Biochemist: The target is a YafQ family toxin from a Campylobacter type II toxin-antitoxin system.

Target sequence: MGFKKINKVVTELQSQDELSPSIKDHPLIGNLKDYRECHIFGDLIIIYQRDDESLTLYRIGRHQDLFKNY

Starting minibinder: MSLYGQLKNIIAMMHAMALTGTSGDEKKIAKKGAKIKKIFRGPVSKKDVKKVEKILKEIRKIVKKVKDKEKREILLEWVDELEKVLKKYANQ

Structural biologist: All the structures and binding outcomes we discuss are computed, not measured.

Biochemist: The first round is Ala16Met. In the binder's first helix, Ala16 sits against target Leu57, Arg59 and Ile60, with a backbone-to-backbone hydrogen bond to Ile60. Would you keep the variant or drop it?

Structural biologist: Drop it; predicted binding suffers badly. The binder can no longer be placed reliably on the target. With the backbones so close, there is probably no room for methionine.

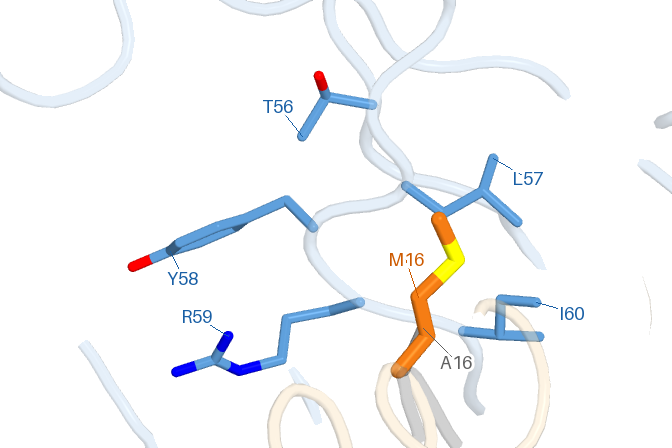
Ala16Met overlaid on the earlier pose, with the old side chain gray, the new one orange and target residues, including Leu57, Arg59 and Ile60, blue. Only one of the repeated predictions is pictured each time, with dashes for its possible hydrogen bonds; a bond that most other predictions lack is treated as absent in the text.

Biochemist: Ala12, in the same helix, only grazes target Leu57. If the binder carried Ala12Leu, would binding get stronger?

Structural biologist: No, it is predicted to weaken sharply. No convincing bound arrangement emerges. Alanine's light contact may reflect a gap too narrow for leucine.

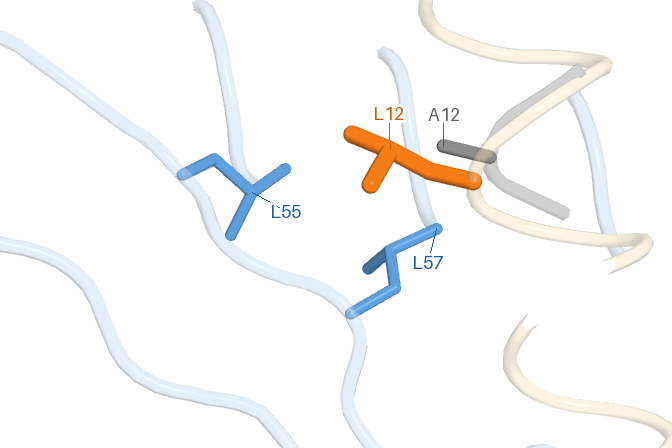
Ala12Leu overlaid on the earlier pose, beside target Leu55 and Leu57.

Biochemist: Binder Met13 reaches from the first helix to target Ile6, Asn7, Val10, Leu57 and Ile60, while binder Gly21, in a loop, has no lasting contact. Does Met13Phe/Gly21Ile do anything to binding?

Structural biologist: Yes, it greatly weakens predicted binding, and the binder's placement becomes uncertain. A rigid ring might fit poorly, or isoleucine might strain the loop, but I can't separate the two.

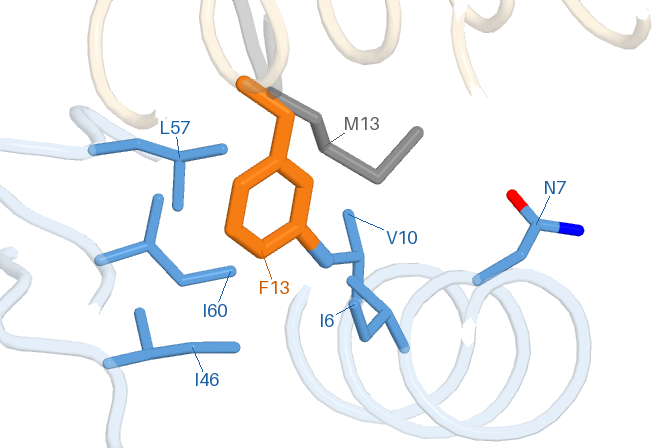
Met13Phe among target Ile6, Asn7, Val10, Leu57 and Ile60.

Biochemist: Glu77, in the binder's fourth helix, rests against target Phe3. Would you keep Glu77Met or drop it?

Structural biologist: Drop it; modelled binding suffers, so the starting design remains the running best. Methionine still touches Phe3, and the contacts don't explain the loss.

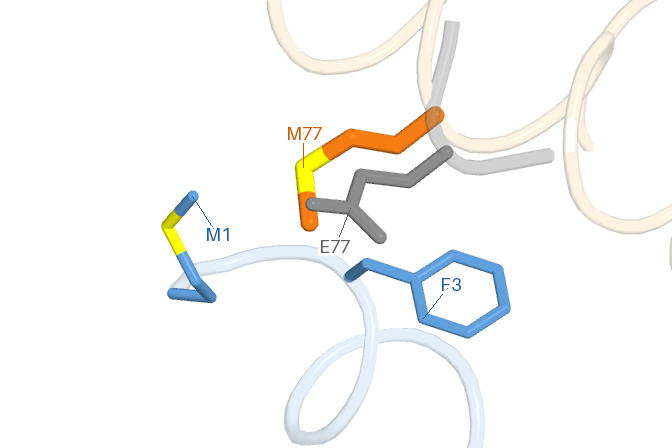
Glu77Met beside target Met1 and Phe3.

Biochemist: Asn9, in the binder's first helix, hydrogen-bonds to target Gln14. Would Asn9Gln make binding stronger?

Structural biologist: Yes, it is predicted to, and this becomes the running best. Glutamine keeps that bond, adds one to target Thr11 and lies against target Val10. Its extra methylene probably brings the amide within reach of more of the target helix.

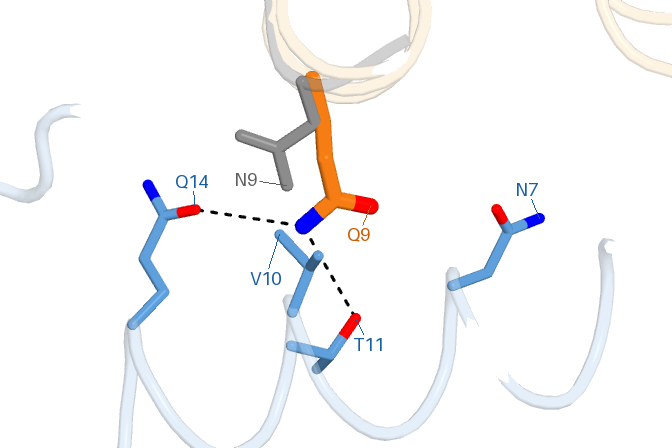
Asn9Gln with target Asn7, Val10, Thr11 and Gln14.

Biochemist: With Gln9 carried forward, take binder Met13, which bridges that target helix and the strand residues Leu57 and Ile60. Does Met13Leu affect binding at all?

Structural biologist: Yes, computed binding is much weaker. Leucine retains target Val10, Leu57 and Ile60 but loses Ile6 and Asn7. Binder Gln9 also loses its bond to Thr11, and binder Glu81 replaces Ile74 against target Phe3. I suspect the shorter, branched side chain cannot extend far enough across this site.

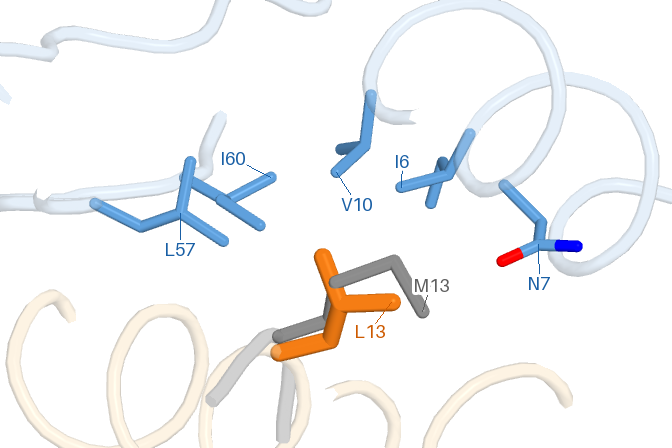
Met13Leu among target Ile6, Asn7, Val10, Leu57 and Ile60.

Biochemist: In the binder's first helix, Leu19 leans on target Arg59, while Thr20 hydrogen-bonds to the target's Ile60 backbone and touches its Asp65 and Leu66. Keep Leu19Glu/Thr20Asn or drop it?

Structural biologist: Drop it; predicted binding falls steeply. Glu19 stays against Arg59 and forms a salt bridge with it, but Asn20 retains only Leu66. Losing the backbone bond may outweigh the new charge pair, though neither mutation can be blamed alone.

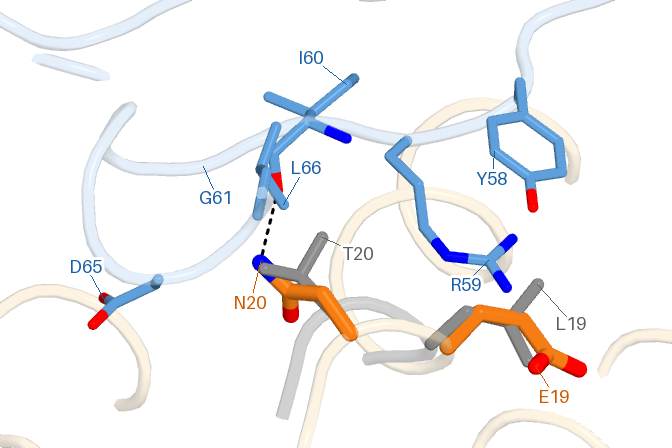
Leu19Glu/Thr20Asn near target Arg59, Ile60, Asp65 and Leu66.

Biochemist: Met17, also in that binder helix, contacts target Ile60. If the binder carried Met17Phe, would it bind more strongly?

Structural biologist: No, expected binding stays about the same, so the running best stands. The ring still meets Ile60. Binder Gln9 gains a hydrogen bond to target Asn7, and binder Ile10 and Met13 reach target Phe3. However, binder Ile74 leaves target Phe3 and Ile6, and binder Trp78 loses its bond to Asn7. These shifts may cancel out.

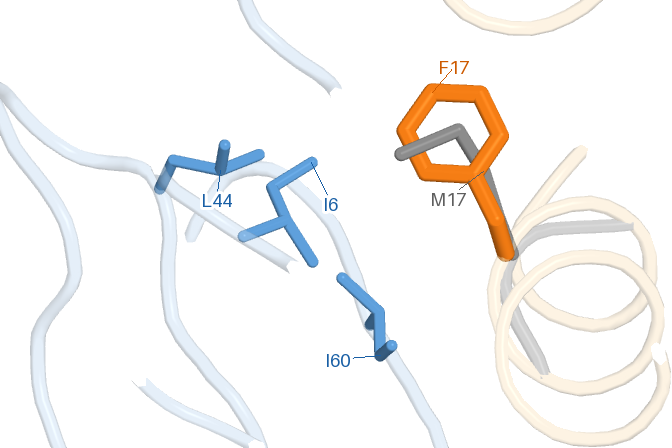
Met17Phe with target Ile6, Leu44 and Ile60.

Biochemist: Trp78, in the binder's fourth helix, covers target Phe3 and Ile6 and hydrogen-bonds to Asn7. Does Trp78Phe do anything to binding?

Structural biologist: Yes, it strengthens predicted binding and joins Gln9 in the running best. Phenylalanine keeps the hydrophobic contacts, while binder Gln9 takes over bonding to Asn7. Binder Ile10 and Met13 now meet Phe3 as Ile74 leaves it. The smaller ring may let the first helix settle more snugly.

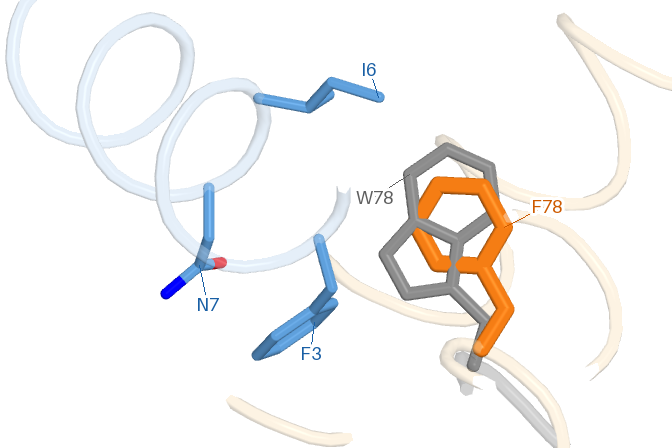
Trp78Phe beside target Phe3, Ile6 and Asn7.

Biochemist: Back to binder Ala16, tucked against target Leu57, Arg59 and Ile60. Would you keep Ala16Gln or drop it?

Structural biologist: Drop it; binding is predicted to be far weaker. Glutamine touches target Leu57, Tyr58 and Arg59 and hydrogen-bonds to Arg59, but the backbone bond to Ile60 disappears. Binder Met13 loses target Phe3 and Leu57, and binder Met17 loses Ile60. As with methionine here, extra bulk probably pries the helix away from the strand.

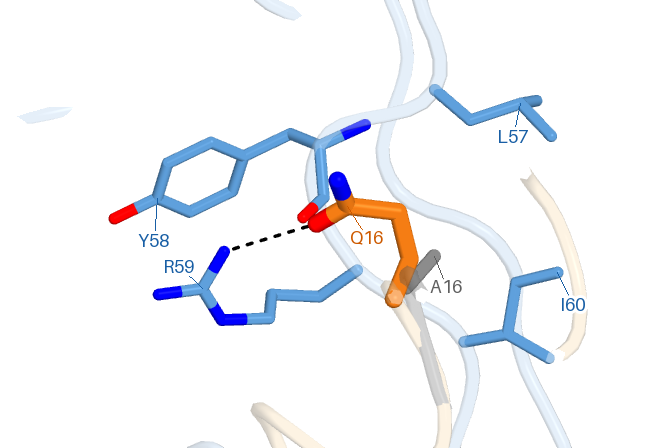
Ala16Gln against target Leu57, Tyr58, Arg59 and Ile60.

Biochemist: Binder Leu19 lies along target Arg59. With Leu19Ser, would binding get stronger?

Structural biologist: No, modelled binding stays roughly level, and leucine remains. Serine still touches Arg59 and adds a backbone-mediated hydrogen bond with it, so a large hydrophobic side chain seems dispensable here.

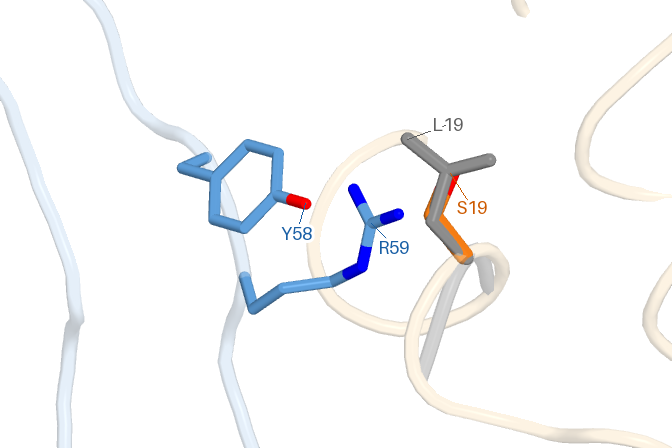
Leu19Ser beside target Tyr58 and Arg59.

Biochemist: Glu70, in the binder's fourth helix, forms a salt bridge with target Arg62. Does Glu70Val change binding at all?

Structural biologist: Not really, it's predicted to be neutral and isn't carried forward. Valine makes no persistent target contact. Perhaps the bridge barely repays the cost of taking water from its charges, or binder Asp68, which also pairs with Arg62, is enough.

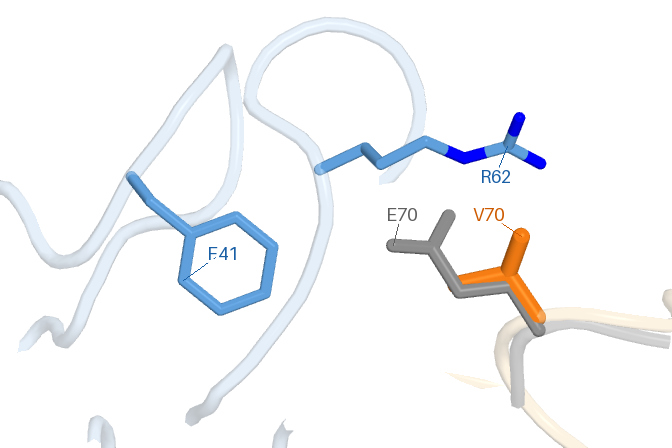
Glu70Val near target Phe41 and Arg62.

Biochemist: Binder Met17 touches target Ile60, and binder Thr20 bonds to that residue's backbone while contacting target Asp65 and Leu66. Keep Met17Phe/Thr20Gly or drop it?

Structural biologist: Keep it; predicted binding improves, and both mutations enter the running best. Phe17 stays on Ile60, Gly20 only skims target Arg59, Ile60, Asp65 and Leu66, and binder loop residue Thr22 now meets Asp65. Removing a side chain may let the loop approach, making up for the lost hydrogen bond. Met17Phe alone looks neutral, which hints at glycine or the combination, but that comparison predates Trp78Phe.

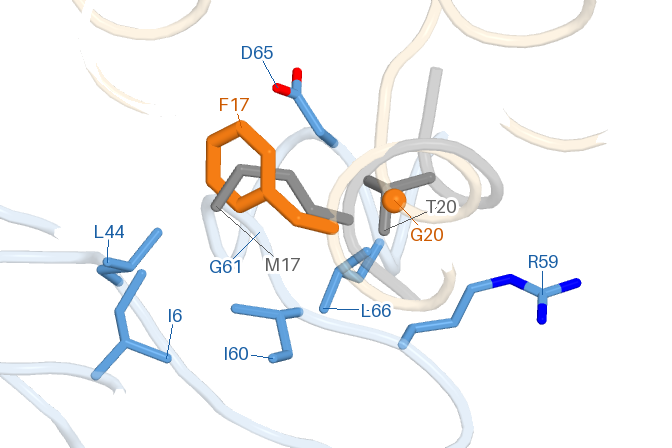
Met17Phe/Thr20Gly with target Ile6, Leu44, Arg59, Ile60, Asp65 and Leu66.

Biochemist: Binder Gly20 now just brushes that patch around target Asp65. If the binder carried Gly20Glu, would binding get stronger?

Structural biologist: No, it is expected to weaken instead. Glutamate contacts target Asp65 and Leu66, placing two negative charges close together, and binder Thr22 loses Asp65. Repulsion and crowding could both contribute.

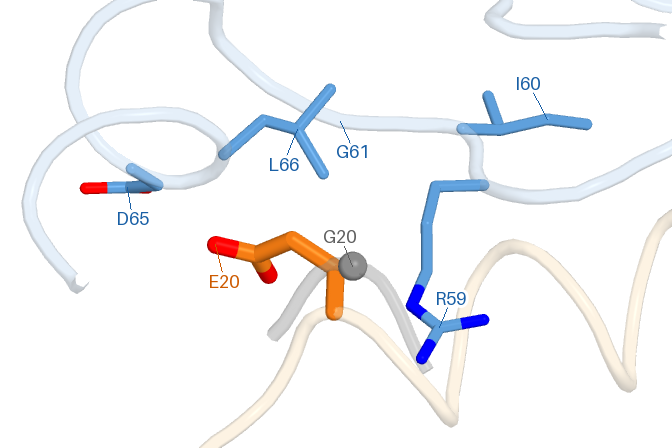
Gly20Glu near target Ile60, Asp65 and Leu66.

Biochemist: Binder Met13 now contacts target Phe3, Ile6, Asn7, Val10, Leu57 and Ile60. Does Met13Glu do anything to binding?

Structural biologist: Not really; computed binding is about the same, and methionine stays. Glutamate gives up Phe3, Leu57 and Ile60 but keeps Ile6, Asn7 and Val10. It hydrogen-bonds to Asn7, while binder Gln9 switches to that residue's backbone. The new bond may offset lost packing. Given leucine's result, reaching Ile6 and Asn7 may matter more than hydrophobicity, although the surrounding design differs.

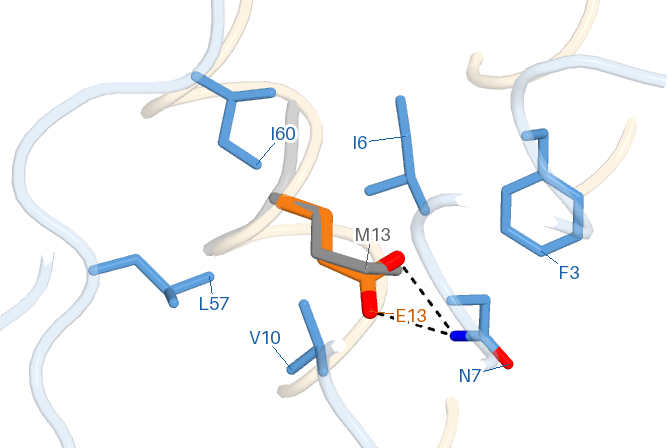
Met13Glu among target Phe3, Ile6, Asn7, Val10, Leu57 and Ile60.

Biochemist: Binder Gln9 hydrogen-bonds to target Asn7, Thr11 and Gln14 and rests on Val10. Would you keep Gln9Arg or drop it?

Structural biologist: Either way; predicted binding hardly shifts, so the running best retains glutamine. Arginine loses the Asn7 bond, keeps those to Thr11 and Gln14, and lies against Val10 and Thr11. Another long hydrogen-bond donor can apparently do much the same job.

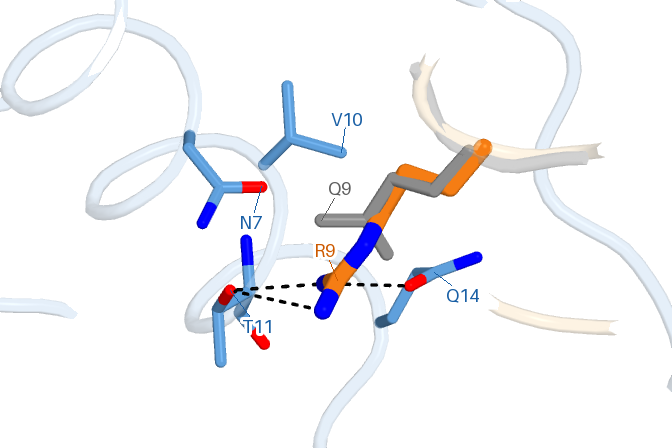
Gln9Arg with target Asn7, Val10, Thr11 and Gln14.

Biochemist: Ile10, in the binder's first helix, touches target Phe3. Would Ile10Tyr make binding stronger?

Structural biologist: No, modelled binding stays much the same, and isoleucine remains. Tyrosine also meets Phe3, with no new hydrogen bond, so its ring seems to offer little extra.

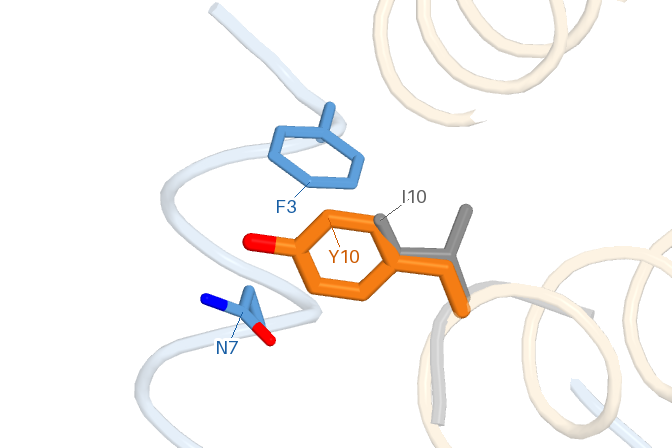
Ile10Tyr beside target Phe3 and Asn7.

Biochemist: Which design comes out best overall?

Structural biologist: The one carrying Asn9Gln/Met17Phe/Thr20Gly/Trp78Phe. It is predicted to bind far better than the starting design, with a confidently modelled interface.

Its sequence: MSLYGQLKQIIAMMHAFALGGTSGDEKKIAKKGAKIKKIFRGPVSKKDVKKVEKILKEIRKIVKKVKDKEKREILLEFVDELEKVLKKYANQ

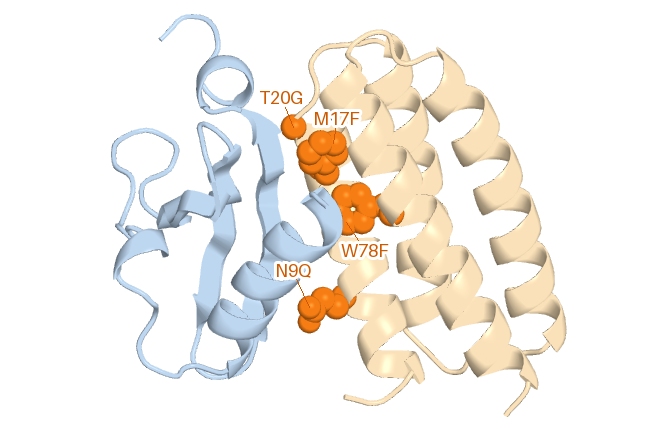
The whole final complex, with the target pale blue, the binder pale orange and side chains that differ from the start as orange spheres.

Biochemist: So what does this target want from a binder?

Structural biologist: The predictions favor a first helix fitted closely against the target's N-terminal helix and its strand from Leu57 to Ile60. On the binder, that means a long hydrogen-bond donor, glutamine or arginine, at position 9, and alanine at 12 and 16, the latter allowing a backbone bond to target Ile60. Position 13 suits a flexible side chain that reaches target Ile6 and Asn7, as methionine and glutamate do. Phe17 and Gly20 are favored as a pair.

In the binder's fourth helix, the predictions prefer phenylalanine to tryptophan at 78, against target Phe3 and Ile6, and glutamate to methionine at 77. Binder positions 10, 19 and 70 look more forgiving, accepting tyrosine, serine and valine respectively. The predictions argue against bulk at 12 or 16, leucine at 13, and a negative charge at 20, beside target Asp65.